The starting design is a helical minibinder of 80 residues that lies against the small ribosomal subunit protein bS20 from unclassified Candidatus Saccharibacteria. All structures and binding outcomes described here come from computation, not measurement.

Target sequence: MPNIKSAQKRMRQNTSRYRENLSAKRAMRQAIKDSYDAIATGQQQQAREHAKTAQKAIDKAVKKGVIKKNTAARKKSRLNRQLEQAFASTTKTKSTSGGSQKQTSGSKEREAGSKK

Starting design: SEEYEAEVNRILREIIRSIRETLAATGGNVDIAVNDMEEPMDKYYGDDGDDLADDLVELVAKGASFDEIRRAYVDFLNAD

Here is the predicted structure of the unmutated complex.
Amino acid sequence: MPNIKSAQKRMRQNTSRYRENLSAKRAMRQAIKDSYDAIATGQQQQAREHAKTAQKAIDKAVKKGVIKKNTAARKKSRLNRQLEQAFASTTKTKSTSGGSQKQTSGSKEREAGSKK
Amino acid sequence: SEEYEAEVNRILREIIRSIRETLAATGGNVDIAVNDMEEPMDKYYGDDGDDLADDLVELVAKGASFDEIRRAYVDFLNAD
């Protein structure tokens, strides 16, 4: 059985470190939320751009020791799962309505094929 | 002890209330609610608070019983 005083001590010992890391964690969490908001409105380009910003912030936070690697992996997994569920079919087939070239092999590249 | 058990339950009920308020504020979006609960959890539980937020928000959102949520919380407290 854990000692309740041990749990209370663990909770308090991070107050100074919490404040130092607060700005970085808030920036990371805001970028994640911005990506989720863009997903909710169907804005694929904006959602992916915000996701790149969030992944950079997550990786930077790991490098600085602000969050642990396992924590970062879960944040990335949640974000990537939402992106795939929302947008995966729009990037895979290139809309199959070819015309610029062969239609038998990954030919569905209207705007997406130009790699903007 | 009964005192220990009562204190764990009191703290956990406050945490569950906060999670329910956050889920309501996000319209039931679990991923956003996990993200929003991380700061309050970090304040009390340090860097591991993000992990606790992830676990407890998921359990509350799926309608887990108090005993299931309590088990996850106690397991977190026992982890080193």

The binder's second and third helices present acidic side chains to the target's Lys25, Arg29, Arg74, Lys75 and Arg78. Binder Ile32 and Asn35 rest against target Tyr36 and Ile32, respectively, while the first helix meets target Ile4.

Problem. Binder Glu58, in the third helix, lies against target Arg78 and forms a salt bridge with it. What does p.Glu58Asp do?

Solution. Predicted affinity is essentially unchanged, and the starting design remains the current lead. Aspartate gives up the packing but keeps the salt bridge, which may be the more useful contact.

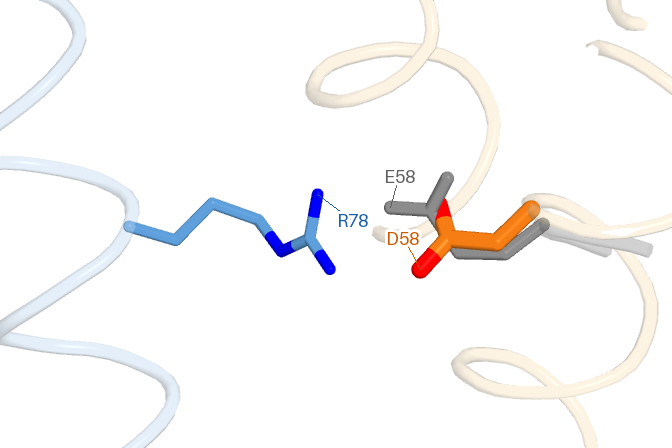
The replacement p.Glu58Asp beside target Arg78, with the old side chain gray, the new one orange and target residues blue. In every panel, a dashed line is a polar contact in that particular model; some don't hold up in repeat predictions, and the text doesn't count them.

Problem. Binder Glu39 pairs with target Arg26, and Asp54 with target Arg74 and Arg78. How does p.Glu39Arg with p.Asp54Leu fare?

Solution. The variant underperforms in silico and is set aside. Arg39 only grazes target Arg29 and Lys33, while Leu54 rests on Arg74 without its predecessor's salt bridges. Adding positive charge opposite a basic surface is a plausible cost, though either replacement could be responsible.

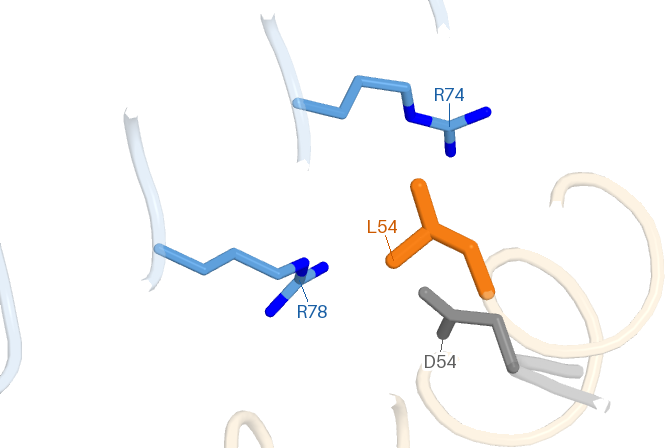
Position 54 in p.Asp54Leu, with target Arg74 and Arg78.

Problem. Binder Ile32, in the second helix, sits against target Tyr36. What follows from p.Ile32Val?

Solution. Predicted affinity increases, and this variant becomes the current lead. Valine still meets Tyr36 with one carbon fewer. It may fit more comfortably, but the contacts do not explain the gain.

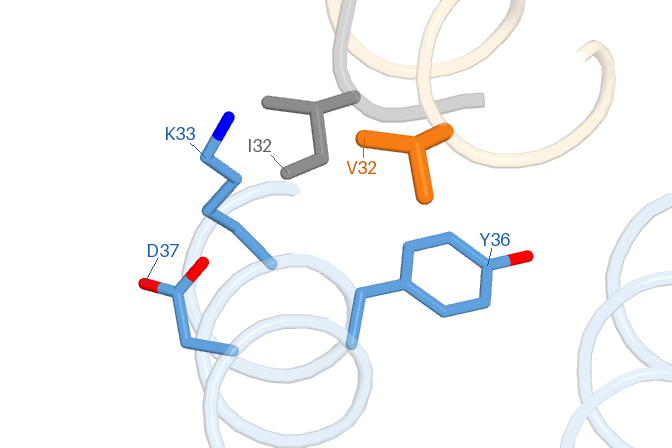
The replacement p.Ile32Val near target Lys33, Tyr36 and Asp37.

Problem. Binder Asn29, in a loop, hydrogen-bonds to target Gln82, and Leu77, in the fourth helix, touches target Ile4. What about p.Asn29Phe with p.Leu77His?

Solution. The predicted effect is negative, so the current lead stands. Phe29 lies against target Tyr36 and Gln82, but His77 finds no lasting partner. The binder shifts, and its Asp31 loses target Arg81 and Gln82. The new aromatic contact apparently cannot repay these losses.

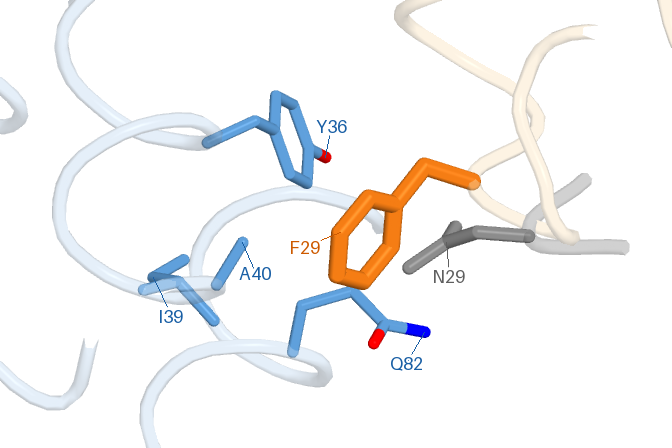
The replacement p.Asn29Phe among target Tyr36, Ile39, Ala40 and Gln82.

Problem. Binder Glu38 and Asp50 each form salt bridges with target Arg29 and Lys75. What happens with p.Glu38Gly and p.Asp50Tyr?

Solution. Predicted affinity decreases sharply, and the variant is dropped. It cannot be placed reliably on the target, so its contacts are unknown. Removing both carboxylates probably leaves this basic patch poorly matched, and glycine may also weaken the second helix.

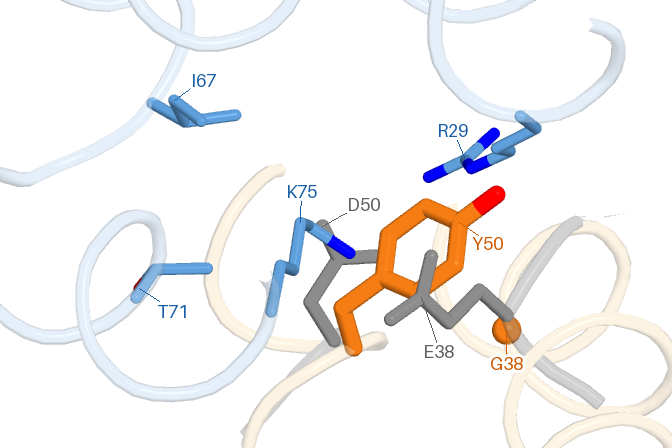
The replacements p.Asp50Tyr and p.Glu38Gly, overlaid on the earlier design's pose, with target Arg29, Ile67, Thr71 and Lys75.

Problem. Binder Asn29 offers its hydrogen bond to target Gln82. What does p.Asn29Gly do on its own?

Solution. It underperforms the current lead in silico and is not kept. Glycine makes no persistent contact. Phenylalanine also gave up this hydrogen bond, which suggests that the amide is useful, although glycine could additionally loosen the loop.

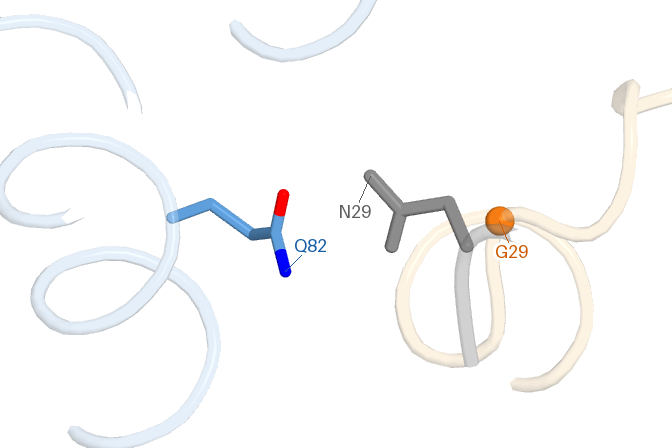
The replacement p.Asn29Gly opposite target Gln82.

Problem. Binder Asn35 touches target Ile32 and hydrogen-bonds to the backbone of target Arg29, while Asp47 pairs with target Lys25. How do p.Asn35Phe and p.Asp47Asn perform together?

Solution. The predicted effect is positive, making this the current lead. Phe35 spreads across target Arg29, Ile32, Lys33 and Tyr36, and Asn47 holds Lys25 through a backbone hydrogen bond. Binder Asp36 and Glu38 lose their salt bridges to target Lys33 and Arg29, respectively. Covering nonpolar surface, including the carbon stems of basic residues, plausibly outweighs that, but neither replacement is tested alone.

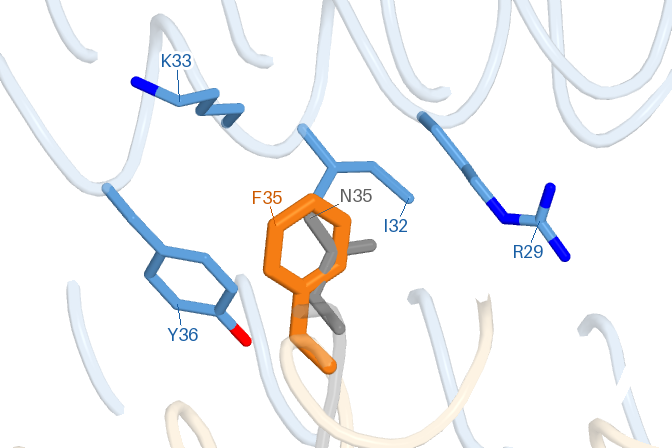
The replacement p.Asn35Phe with target Arg29, Ile32, Lys33 and Tyr36.

Problem. Binder Asp31 bridges target Arg78 and Arg81 and hydrogen-bonds to Gln82, while Glu38 pairs with target Lys75. What comes of p.Asp31Glu with p.Glu38Ile?

Solution. Predicted affinity decreases steeply, and the current lead is retained. No dependable binding arrangement emerges. Glutamate may overreach at position 31, and isoleucine removes the charge at 38. Both variants lacking Glu38 do very poorly, which hints at its importance, though each carries another replacement.

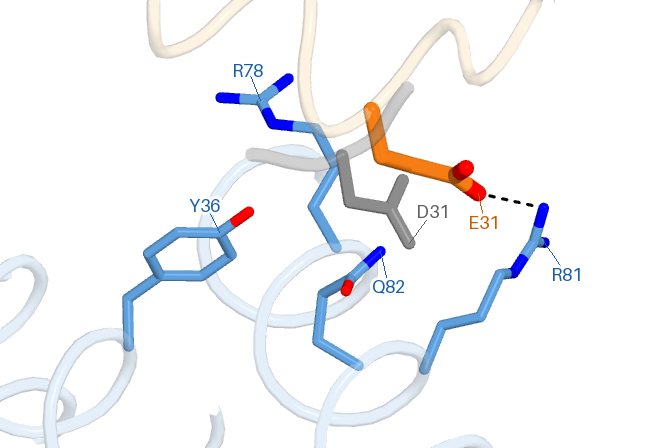
The replacement p.Asp31Glu beside target Tyr36, Arg78, Arg81 and Gln82.

Problem. Binder Phe35 covers target Arg29, Ile32, Lys33 and Tyr36, and Tyr45 brushes target Arg10. Where do p.Phe35Ile and p.Tyr45Trp take the design?

Solution. The variant underperforms in silico and is discarded. Ile35 reaches the same residues and Trp45 meets target Asn3, but binder Asn29 loses target Gln82 and Asp31 loses Arg81. A branched side chain may fill this patch less well than a flat ring, though tryptophan could share the blame.

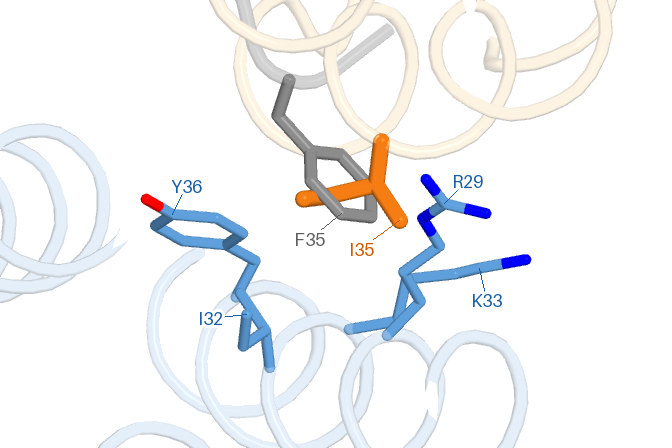
The replacement p.Phe35Ile against target Arg29, Ile32, Lys33 and Tyr36.

Problem. Binder Val34 leans on target Arg78, and Asp54 pairs with target Arg74 and Arg78. What is the effect of p.Val34Tyr with p.Asp54Gln?

Solution. The predicted effect is strongly negative, and neither replacement is kept. Tyr34 still lies on Arg78, and Gln54 trades the salt bridges for a hydrogen bond to Arg74. Larger side chains may crowd these arginines, but the contacts hardly explain so great a decline.

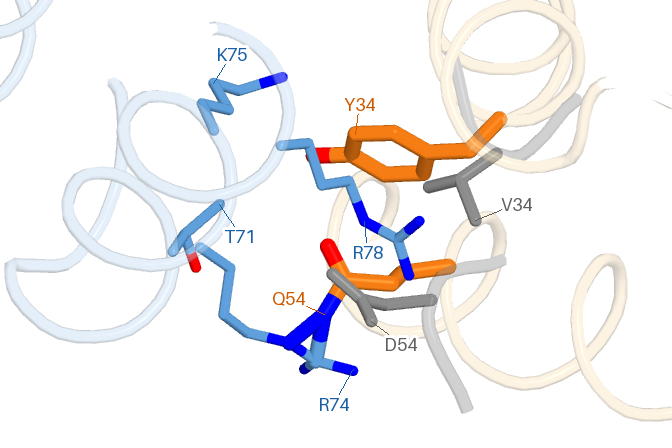
The replacements p.Asp54Gln and p.Val34Tyr with target Thr71, Arg74, Lys75 and Arg78.

Problem. Binder Val34 supports target Arg78, whereas Tyr44 has no regular partner. How does p.Val34Ser with p.Tyr44Trp compare?

Solution. Predicted affinity decreases, leaving the current lead in place. Ser34 scarcely reaches Arg78, and Trp44 only skims target Met11. Together with the tyrosine variant, this suggests that position 34 suits a compact hydrophobic group, though neither test isolates it.

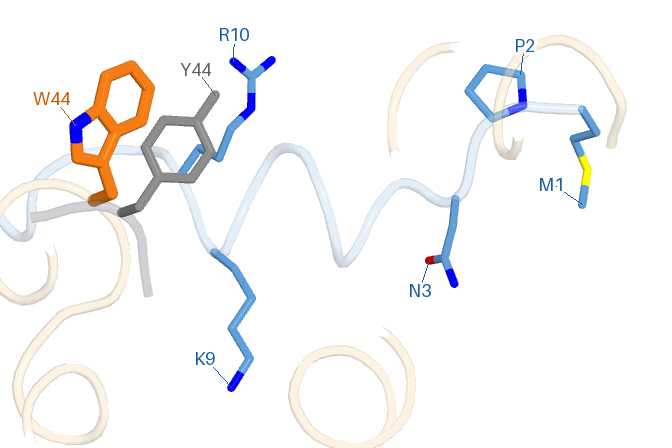
The replacement p.Tyr44Trp near target Met1, Pro2, Asn3, Lys9 and Arg10.

Problem. Binder Ile11, in the first helix, makes no sustained target contact, and Asp54 bridges target Arg74 and Arg78. What do p.Ile11Thr and p.Asp54Ala bring?

Solution. This variant outperforms in silico and takes over as the current lead. Thr11 grazes target Met1, and Ala54 lightly touches both arginines. Target Arg78 now pairs with binder Glu38 instead of Asp31 and Glu58, and binder Leu77 settles on target Ile4. A small, helix-favoring alanine may let the arginines find better partners, but Thr11 may contribute too.

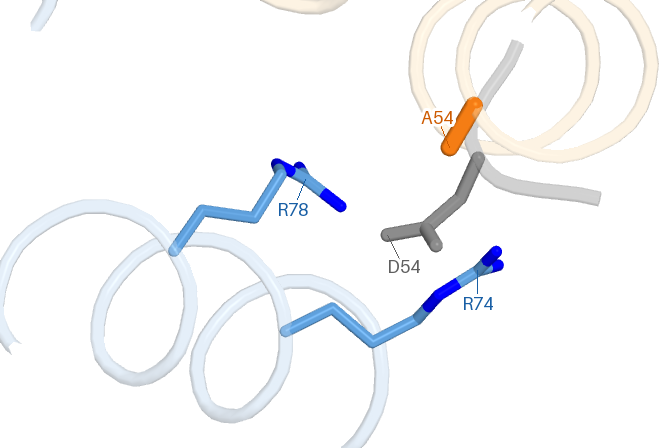
The replacement p.Asp54Ala facing target Arg74 and Arg78.

Problem. Binder Tyr44 now rests on target Met1, and Ala54 just reaches target Arg74 and Arg78. What happens with p.Tyr44Gln and p.Ala54Glu?

Solution. The predicted effect is negative, and the current lead holds. Gln44 hydrogen-bonds to target Ser6, and Glu54 restores salt bridges to both arginines. However, binder Glu38 loses target Arg78, and Asp48 loses target Lys68. New salt bridges may simply displace existing ones, and giving up Met1 may also cost something.

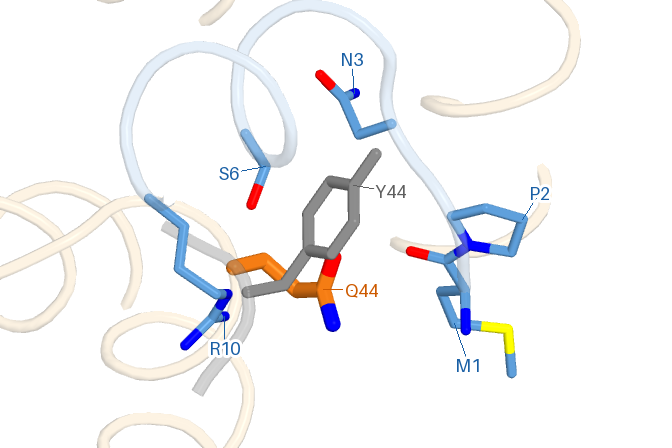
The replacement p.Tyr44Gln near target Met1, Pro2, Asn3, Ser6 and Arg10.

Problem. Binder Val30, at the start of the second helix, has no stable target contact, and Glu58 now pairs with target Arg74. What about p.Val30Pro with p.Glu58Asp?

Solution. Predicted affinity decreases, so the pair is left behind. Pro30 brushes target Arg78, which pairs with binder Asp58 and Asp31 and leaves Glu38. Since p.Glu58Asp was neutral earlier, either proline is costly or glutamate's reach matters more in this background.

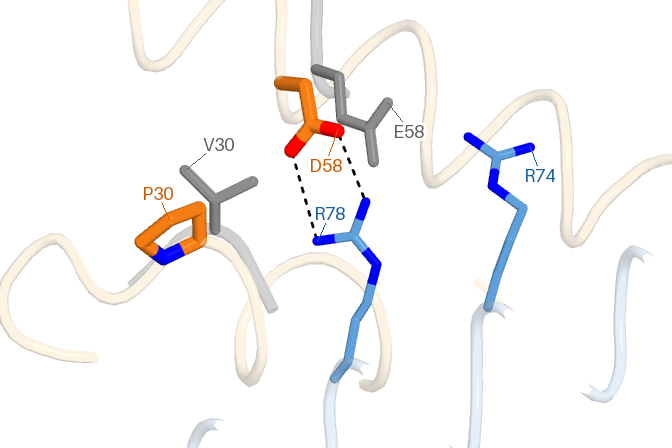
The replacements p.Glu58Asp and p.Val30Pro with target Arg74 and Arg78.

Problem. Binder Asn78, in the fourth helix, has no consistent contact with the target. What does p.Asn78His do?

Solution. The variant performs about equally in silico, and the current lead stays. Histidine finds no partner either, as expected for a position away from the interface.

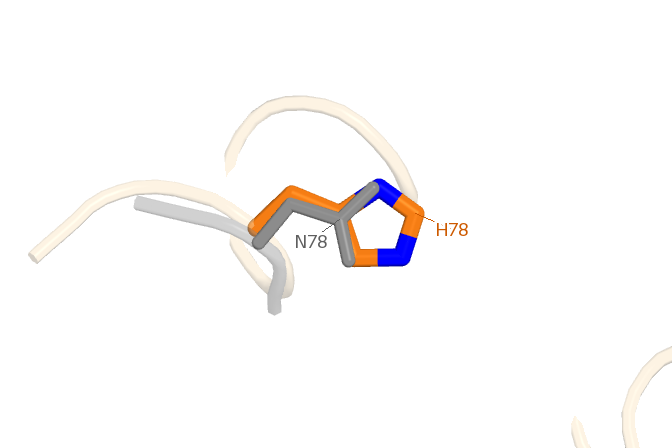
The replacement p.Asn78His, with no target residue close enough to draw.

Problem. Binder Phe35 spans target Arg29, Ile32, Lys33 and Tyr36, while Tyr45 faintly touches target Met1. How do p.Phe35Leu and p.Tyr45Phe fare?

Solution. The pair underperforms in silico and is not adopted. Leu35 keeps the same neighbors, but Phe45 makes no lasting contact, the binder moves, and its Tyr44 leaves target Met1. As with isoleucine, the ring seems hard to replace, although both tests also change position 45.

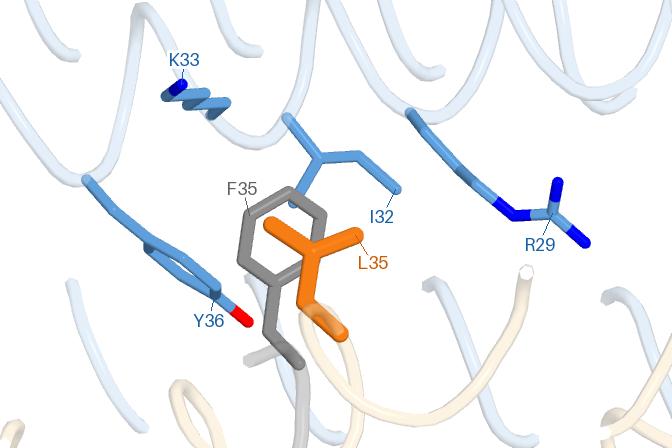
The replacement p.Phe35Leu with target Arg29, Ile32, Lys33 and Tyr36.

Problem. Binder Glu7, in the first helix, lies against target Asn3. What follows from p.Glu7Asp?

Solution. The predicted effect is neutral, and Glu7 is retained. Aspartate only skims target Pro2 and Ile4, suggesting that this peripheral contact contributes little.

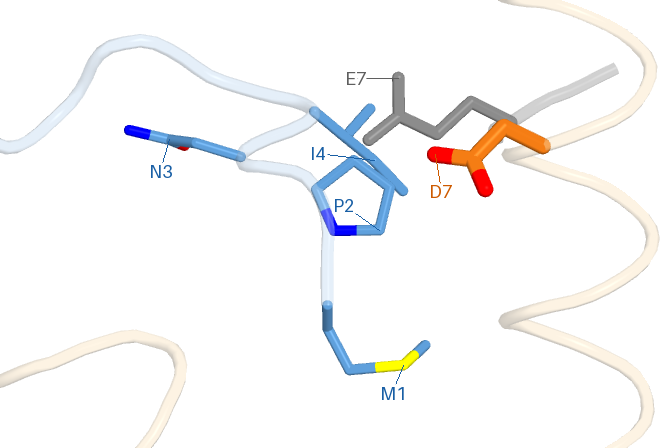
The replacement p.Glu7Asp beside target Met1, Pro2, Asn3 and Ile4.

Problem. Binder Ala54 lightly contacts target Arg74 and Arg78, and Leu77 sits on target Ile4. What comes of p.Ala54Arg with p.Leu77Tyr?

Solution. Predicted affinity decreases greatly, and the variant is set aside. Arg54 brings positive charge next to target Arg74, which loses binder Asp51 and Asp55 as the pose moves. Tyr77 merely grazes target Ile4 and Gln8. Repulsion is a likely cause, perhaps compounded by the lost leucine packing.

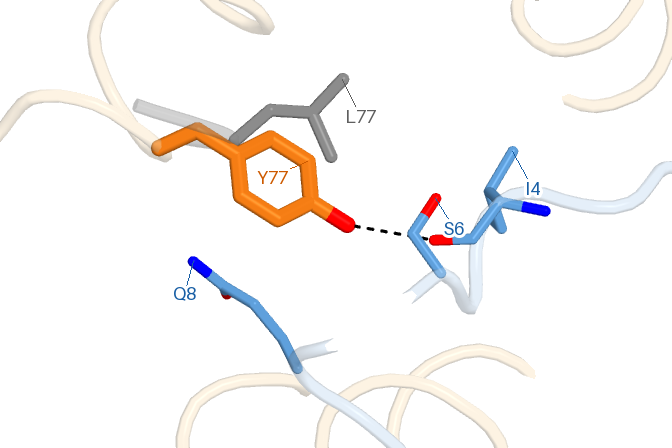
The replacement p.Leu77Tyr near target Ile4, Ser6 and Gln8.

The best design overall carries p.Ile11Thr, p.Ile32Val, p.Asn35Phe, p.Asp47Asn and p.Asp54Ala. It far outperforms the starting design in silico, with a confidently modelled interface.

Final design: SEEYEAEVNRTLREIIRSIRETLAATGGNVDVAVFDMEEPMDKYYGNDGDDLAADLVELVAKGASFDEIRRAYVDFLNAD

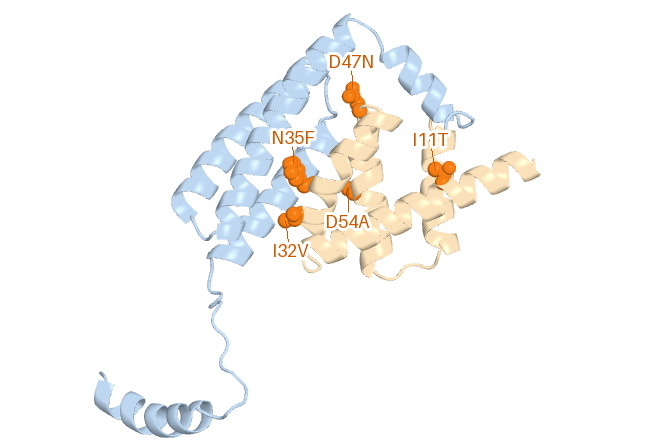
The whole final complex, with the target pale blue, the binder pale orange and side chains that differ from the start shown as orange spheres.

For this target, the predictions favor a hydrophobic patch surrounded by well-placed acids, though most evidence comes from paired replacements. Binder Phe35 covers target Arg29, Ile32, Lys33 and Tyr36, with compact valines at 32 and 34 against target Tyr36 and Arg78, and Leu77 farther off on target Ile4. Among the binder's acids, Asp31 engages target Arg81 and Gln82, Glu38 holds Lys75 and Arg78, and Asp50 holds Lys25 and Lys75, while Asp51, Asp55 and Glu58 surround Arg74. Binder Asn29 supplies a hydrogen bond to target Gln82.

The predictions also favor a small side chain at binder position 54, even at the price of salt bridges. They argue against adding arginine opposite the basic surface, removing the acids at 38 and 50, putting bulk at 34, or exchanging the ring at 35 for an aliphatic side chain.